Our starting design is an antibody Fv that sits along one helix of a metazoan BolA protein. The heavy chain's loops cover most of that helix, and the light chain meets its end and the residues just beyond. The structures and binding effects described here are all predictions; nothing has been measured.

Here is the target: MAAETELELEIKKKLTDQLEPTHIELKDISGGCGKSFEVLIVSEKFKDKPLLERHRLVNGILSEEIKLLHAFSQKTYTPEQWHKMNN

And here is the starting design: VH: EVQLVQSGAEVKKPGESLKISCKGSGYSFTSRIIGWVRQMPGKGLEWMGDIIISIGYATYSEKFKVQVTISADKSISTAYLQWSSLKASDTAMYYCARAELVSSRTYTIYFAYWGQGTLVTVSS VL: DIVMTQTPLSLSVTPGQPASISCRSSQSPLYSNGDKNLHWYLQKPGQSPQLLIYKVSSRASGVPDRFSGSGSGTDFTLKISRVEAEDVGVYYCSQQRATRITFGQGTKVEIK

Folding the sequences together gives this model.
């Protein structure tokens, strides 16, 4: 649990530095093993970018962290998209 | 009970190297973020950068990123600020501070606890 | 870069009188996600800075209730309802954008 918390903090710091997100969620999708994660990111910097380009941007930012994982997936939204989904 | 103890005052000459320390005590995993703040004589506070001690991941103010190195030794809960070649303009008080997250949503912080400061004097 | 402007830069107050310090940010530190990234620190003479107010209006532990913070948009205020001798020092506001933190220039509070 402590190692997962520290990885989460590092991911948040890197994403905050590069994407100025309004919201980040990190979900362990490995049943608690800490080897597979899904990250949800809401950022204005995704505006006008197709999904593949968004995913390449995130993979670039987190390239070192992804090497520590068995699986990594991402959900990327603009604040406008996120708002529509939650209203 | 949370304490940050910094290494003692330093008197150095230009061109010398220096590494000052900040040791945390009296806290758990939440005390893993340490920031460094400079205060030049008679001036205000300047954020230099911060580090996640347990991982050793540091970010820097643009002004300081090529001038100093921020590092950590997690085994002794200690953060470091280091210069490879001091200049007279590095004369200042240097504070470390423990940060807390504003929320779980992003990496946004405020400095909850401060060390006593390390005075660095660099003169010919 | 975010510019934090404090006014006044110096304030001389009779003991028992109120004091008010303004902090203006070039961009709002109030994020759409609800985070309030505006904080106040006090540096008493010869001492390290200490957290006074965080998230605009929350008092840090041990801070007397004569200190209060408020504000919206880009304009923020620290008020001291009755200044005491122990309140002398330099007051700094701060904000954060991305991972970058900026302090105001400081407001020196003195007793006259």
């Amino acid at each position: 649990m402590a190692a997962e918390t520290e990885l989460e903090l590092e991911i948040k710091k890197k994403l905050t530095d590069q994407l100025e997100p309004t919201h980040i969620e990190l979900k362990d999708i490995s049943g608690g093993c800490g080897k597979s994660f899904e990250v949800l990111i809401v950022s204005e910097k995704f505006k006008d970018k197709p999904l593949l380009e968004r995913h390449r941007l995130v993979n670039g930012i987190l390239s070192e962290e992804i090497k520590l994982l068995h699986a990594f997936s991402q959900k990327t939204y603009t604040p406008e998209q996120w708002h529509k989904m939650n209203n | 009970e949370v304490q940050l103890v910094q290494s003692g005052a330093e008197v150095k000459k230009p061109g010398e190297s220096l590494k000052i320390s900040c040791k945390g005590s009296g806290y758990s995993f939440t005390s893993r973020i340490i920031g460094w703040v400079r205060q030049m004589p008679g001036k205000g506070l300047e954020w230099m950068g911060d580090i996640i001690i347990s991982i050793g991941y540091a970010t820097y103010s643009e002004k300081f990123k090529v001038q100093v190195t921020i590092s950590a030794d997690k085994s002794i809960s200690t953060a470091y600020l280091q210069w490879s070649s001091l200049k007279a303009s590095d004369t200042a008080m240097y504070y470390c501070a423990r940060a807390e997250l504003v929320s779980s949503r992003t990496y946004t912080i405020y400095f909850a606890y401060w060390g006593q400061g390390t005075l660095v004097t660099v003169s010919s | 870069d975010i510019v934090m402007t404090q006014t006044p830069l110096s304030l001389s107050v009779t003991p028992g009188q109120p004091a008010s310090i303004s902090c203006r940010s070039s961009q709002s530190p109030l994020y759409s996600n609800g985070d309030k990234n505006l904080h106040w620190y006090l540096q008493k003479p010869g001492q390290s800075p200490q957290l006074l107010i965080y998230k605009v209006s929350s008092r840090a532990s041990g801070v007397p209730d004569r200190f209060s913070g408020s504000g919206s948009g880009t304009d923020f205020t620290l008020k001291i309802s009755r200044v005491e001798a122990e309140d002398v020092g330099v007051y700094y506001c701060s904000q954060q954008r991305a991972t970058r933190i900026t302090f105001g220039q400081g407001t020196k509070v003195e007793i006259k």

We number each chain sequentially. Heavy Tyr107 lies across the target's Leu9, Lys12, Lys13 and Thr16. Heavy Asp50 forms a salt bridge with target Lys13, and light Arg100 forms another with target Glu20.

The first mutant, heavy L101Q with light P29S, is predicted to be beneficial. In CDR-H3, the leucine rests on target Leu9, whereas the glutamine hydrogen-bonds to target Glu4 and Lys12, since an amide can both donate and accept. Light position 29 has no lasting contact either way, but removing a proline could alter its loop, so the credit stays open. Both replacements enter the template, our best design so far.

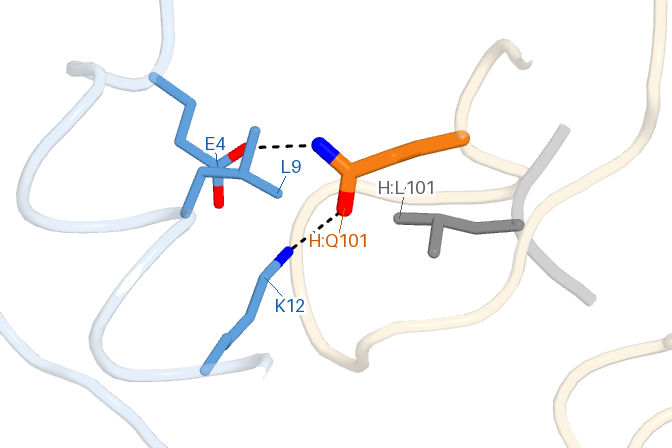
Heavy L101Q is shown with the old side chain in gray, the new one in orange, and target Glu4, Leu9 and Lys12 in blue. In every panel, a dashed line is a polar contact in that particular model; the text goes by what most predictions agree on, which may be fewer bonds.

Next come heavy Q101K and R105S, together predicted to be neutral. The lysine forms a salt bridge with target Glu4 and touches Leu9, but it also brings a positive charge close to target Lys12, and these effects may cancel. Heavy position 105 only grazes the target before and after. The template stays.

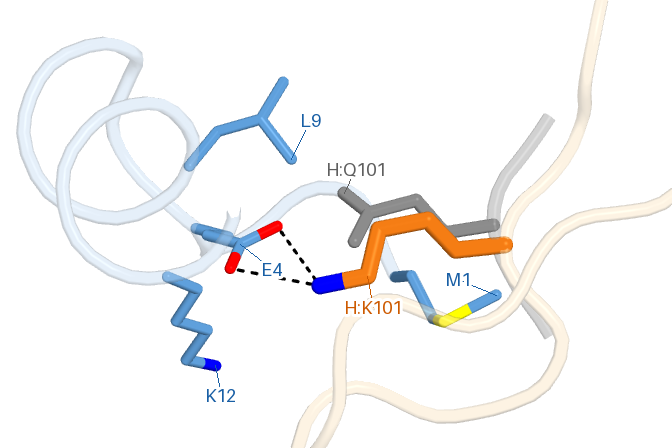
Heavy Q101K appears beside target Met1, Glu4, Leu9 and Lys12.

With heavy I55V and light R100Y, the modelled interaction gets weaker. The shorter valine in CDR-H2 keeps target Glu10 but loses Glu6. In CDR-L3, the uncharged tyrosine cannot reproduce the arginine's salt bridge to target Glu20. That lost charge pair is a plausible cause, though it is not tested alone. We keep neither replacement.

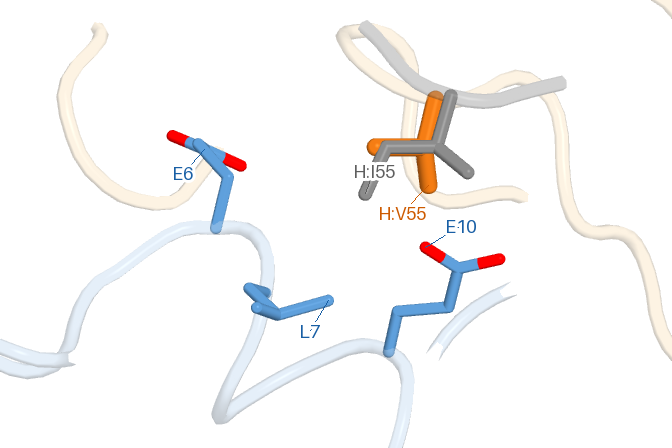
Heavy I55V is drawn with target Glu6, Leu7 and Glu10.

The mutant carrying heavy S54K and I55S scores above the template. Lys54 lies against target Glu6 without the old serine's hydrogen bond. Ser55 touches only target Glu10, which heavy Ile52 now reaches too. A more positive, less greasy CDR-H2 may suit these glutamates, although we cannot separate the two contributions. This becomes the template.

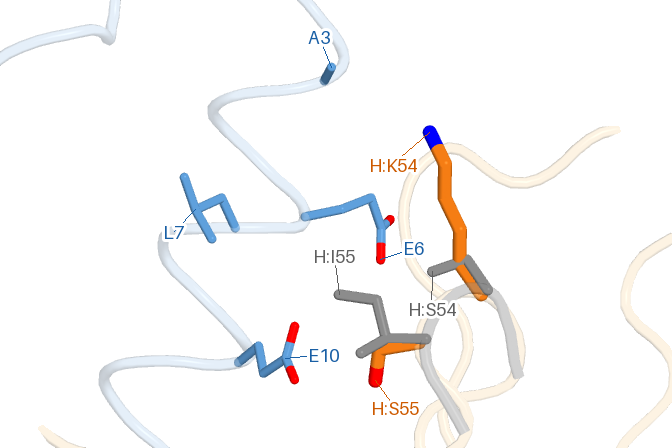
Heavy S54K and I55S are seen with target Ala3, Glu6, Leu7 and Glu10.

Now take heavy Y57F with light Y31D, a pair predicted to be strongly deleterious. The phenylalanine in CDR-H2 still lies on target Lys13 and Lys14, but lacks the hydroxyl that bonds to Asp17. In CDR-L1, the small aspartate gives up most of the tyrosine's contact with target Thr22. Either loss could matter, and both tyrosines stay.

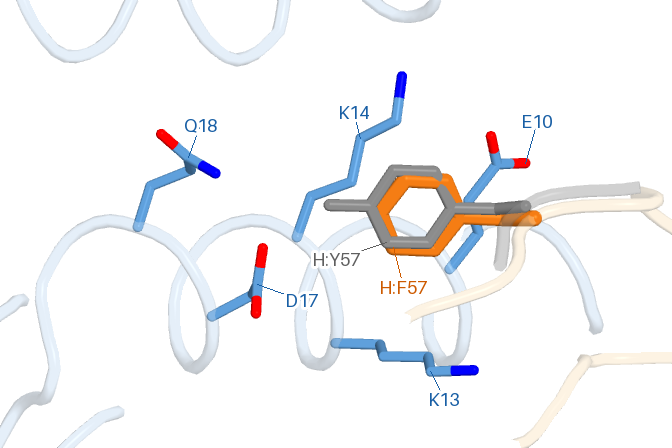
Heavy Y57F is shown among target Glu10, Lys13, Lys14, Asp17 and Gln18.

Heavy I33V plus Q101L scores about level with the template. Valine in CDR-H1 covers target Leu9 as isoleucine does. The leucine loses the hydrogen bond to target Lys12, while heavy Lys54 gains a salt bridge to target Glu6 and heavy Ser55 a hydrogen bond to target Glu10, perhaps in compensation. So the glutamine does not look essential, though we leave the template unchanged.

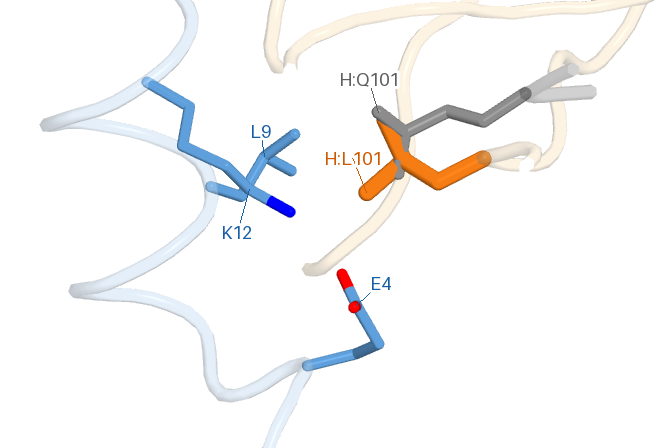
Heavy Q101L appears with target Glu4, Leu9 and Lys12.

When heavy Y107E is combined with light L30Q, the modelled interaction gets much weaker. The antibody adopts a different pose, with the glutamate at target His55 and the glutamine brushing target Ala71, where the leucine had touched Thr22. A short, charged side chain is probably a poor substitute for a ring spread over target Leu9 and the hydrocarbon stems of two lysines. We set this mutant aside.

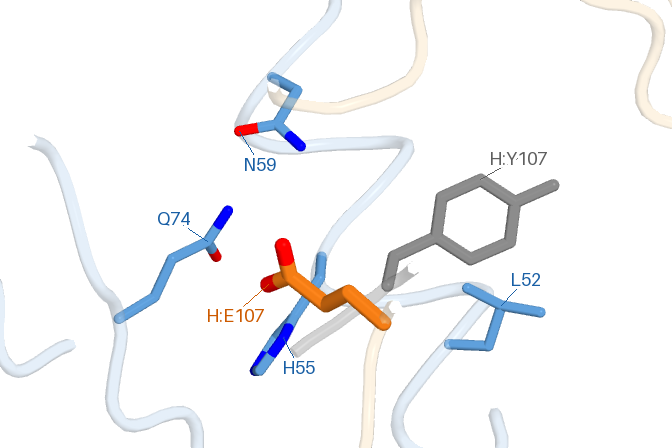
Heavy Y107E is shown near target Leu52, His55, Asn59 and Gln74, with the old binder laid onto the new pose.

Heavy T30I with Y107H scores far below the template and is dropped. The mutant cannot be placed reliably on the target, so we have no new contacts to interpret. Heavy Thr30 has no stable contact to lose, which makes the loss of heavy Tyr107's broad packing the likelier explanation.

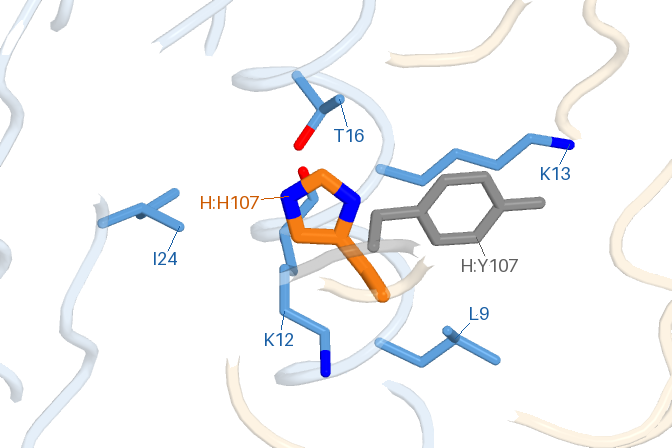
Heavy Y107H is laid onto the earlier design's pose, beside target Leu9, Lys12, Lys13, Thr16 and Ile24.

Our next pair, heavy S31D and light L30V, is predicted to be deleterious. The serine in CDR-H1 only skims target Glu6, and the aspartate loses even that, possibly through repulsion between acids. The valine in CDR-L1, one carbon shorter than leucine, no longer reaches target Thr22. Neither is carried forward.

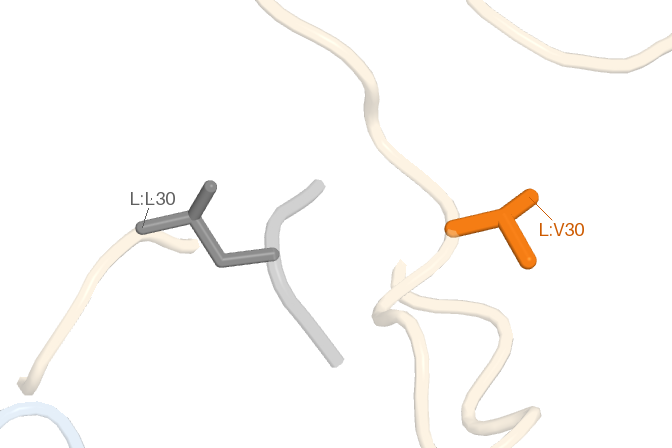
Light L30V is shown with the old binder laid onto the new pose and no target residue near enough to draw.

For heavy T59D with light Y31N, the modelled interaction gets far weaker. The threonine in CDR-H2 nestles against target Lys13 and Asp17, whereas an aspartate there puts its negative charge next to that of Asp17. The asparagine, meanwhile, hardly reaches target Thr22. Repulsion and lost packing may both contribute, apparently outweighing new hydrogen bonds elsewhere. We keep the template.

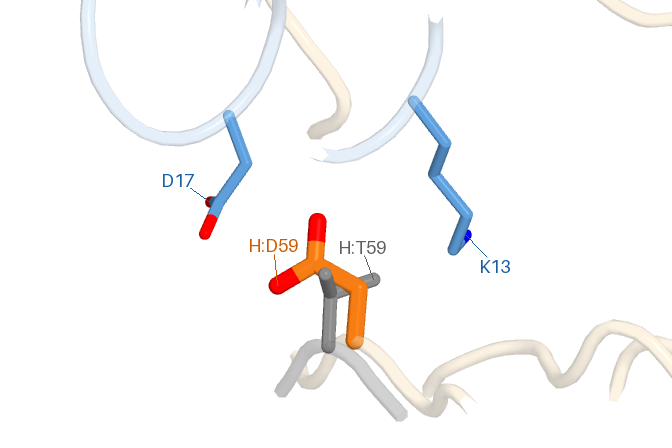
Heavy T59D is drawn with target Lys13 and Asp17.

Heavy Y57Q together with Y107E is predicted to be highly deleterious. In the template, both rings lie against target Lys13. Without them the antibody shifts, the glutamate meeting target His55 and Asn59 and the glutamine grazing Glu53 and Arg56. Both mutants with this glutamate change pose, suggesting that heavy Tyr107 helps hold the antibody on its helix. The template stands.

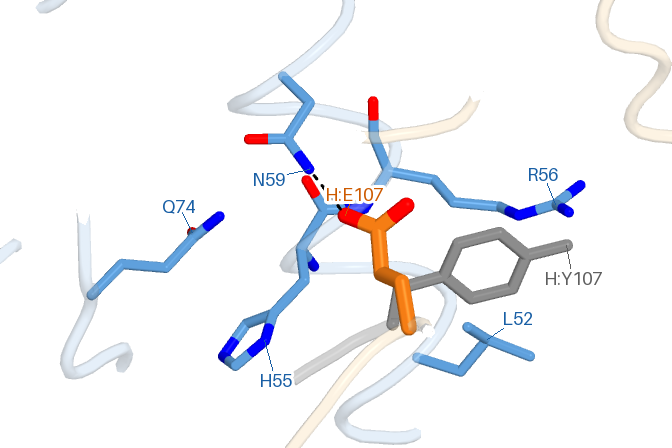
Heavy Y107E appears near target Leu52, His55, Arg56, Asn59 and Gln74, with the old binder laid onto the new pose.

Consider heavy Y57N with Y107F, which scores far below the template. The phenylalanine preserves the tyrosine's packing against the helix. The asparagine keeps the backbone hydrogen bond with target Lys13 and touches Glu10, but loses Lys14 and Asp17. The contacts therefore point toward heavy position 57, although the missing hydroxyl at 107 could also have a cost. We adopt neither.

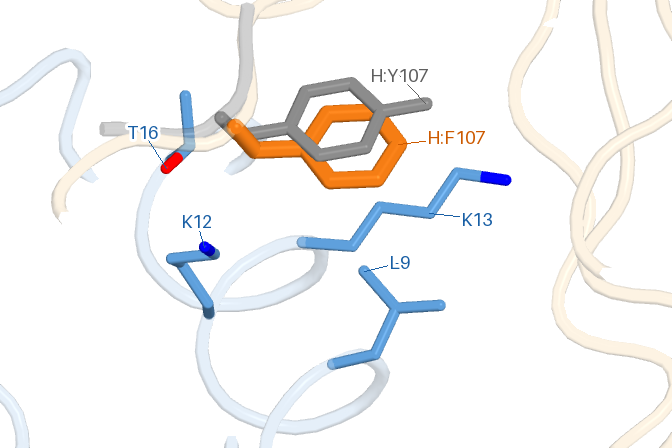
Heavy Y107F is seen with target Leu9, Lys12, Lys13 and Thr16.

Heavy S31K with light T99H is predicted to diminish binding sharply. The lysine gains contact with target Glu6. In CDR-L3, the histidine still touches target Asp17, but loses the threonine's hydrogen bond to it and the contact with target Thr16. Contacts around target Lys13 also rearrange. A small hydroxyl side chain may fit here better than a ring, and the template is retained.

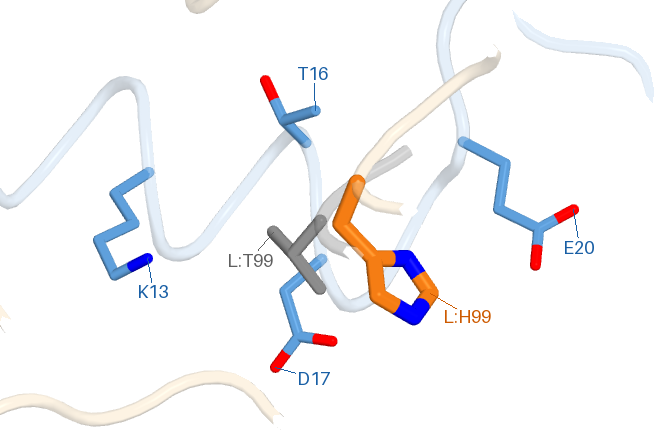
Light T99H is shown beside target Lys13, Thr16, Asp17 and Glu20.

Heavy I52L with K54Y is predicted to boost binding. The partners of these CDR-H2 positions do not change: leucine meets target Leu9, Glu10 and Lys13, and tyrosine lies on target Glu6. Different branching and a broad ring might give a closer fit, but the contacts alone do not explain the gain. Both replacements join the template.

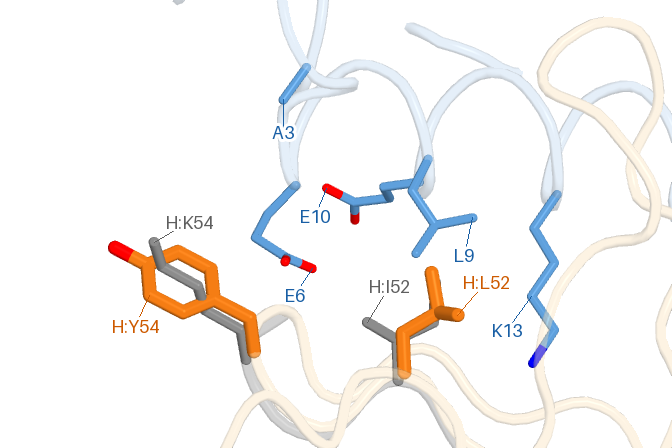
Heavy I52L and K54Y appear with target Ala3, Glu6, Leu9, Glu10 and Lys13.

Heavy Y57W with T106Q leaves the modelled interaction about the same. Tryptophan gives up the tyrosine's hydrogen bonds yet spans target Lys13, Lys14 and Asp17, so reaching Asp17 may matter more than how it is contacted. The glutamine in CDR-H3 loses a backbone hydrogen bond with target Lys12, while light Leu30 gains contact with target Glu20. The template does not change.

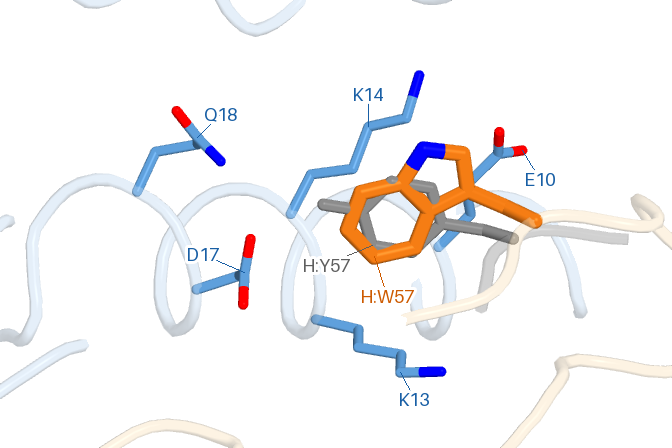
Heavy Y57W is drawn among target Glu10, Lys13, Lys14, Asp17 and Gln18.

The best design overall thus carries heavy I52L, S54Y, I55S and L101Q, with light P29S. It scores far above the start, and its interface is predicted with confidence.

Here is its sequence: VH: EVQLVQSGAEVKKPGESLKISCKGSGYSFTSRIIGWVRQMPGKGLEWMGDILIYSGYATYSEKFKVQVTISADKSISTAYLQWSSLKASDTAMYYCARAEQVSSRTYTIYFAYWGQGTLVTVSS VL: DIVMTQTPLSLSVTPGQPASISCRSSQSSLYSNGDKNLHWYLQKPGQSPQLLIYKVSSRASGVPDRFSGSGSGTDFTLKISRVEAEDVGVYYCSQQRATRITFGQGTKVEIK

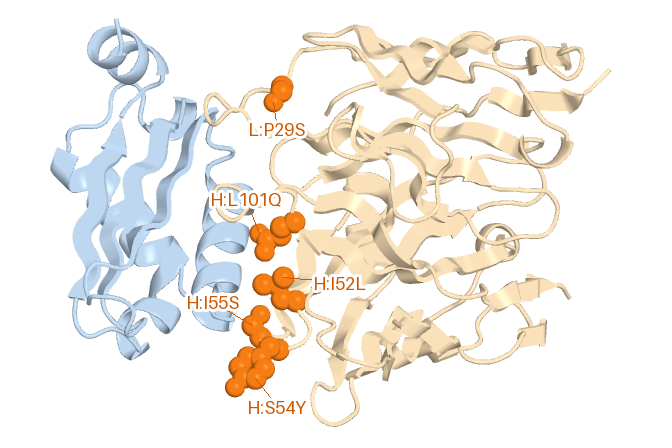
The whole final complex is shown with the target in pale blue, the binder in pale orange, and side chains that differ from the start as orange spheres.

So what does this target want? The predictions favor large aromatic side chains around its Lys13: tyrosine at heavy 107, and tyrosine or tryptophan at heavy 57. Around them, the best design keeps heavy Asp50 paired with target Lys13, light Arg100 paired with target Glu20, and small, uncharged threonines at heavy 59 and light 99 beside target Asp17. The predicted gains come with leucine, tyrosine and serine at heavy 52, 54 and 55, facing the helix's acidic beginning, and with heavy Gln101 and light Ser29, though heavy 101 appears tolerant.

Because the replacements come in pairs, any rule for a single position is an inference. With that caution, the predictions argue against glutamate or histidine at heavy 107, side chains at heavy 57 that fall short of target Asp17, an acid next to that aspartate, and smaller residues in place of light Leu30 and Tyr31.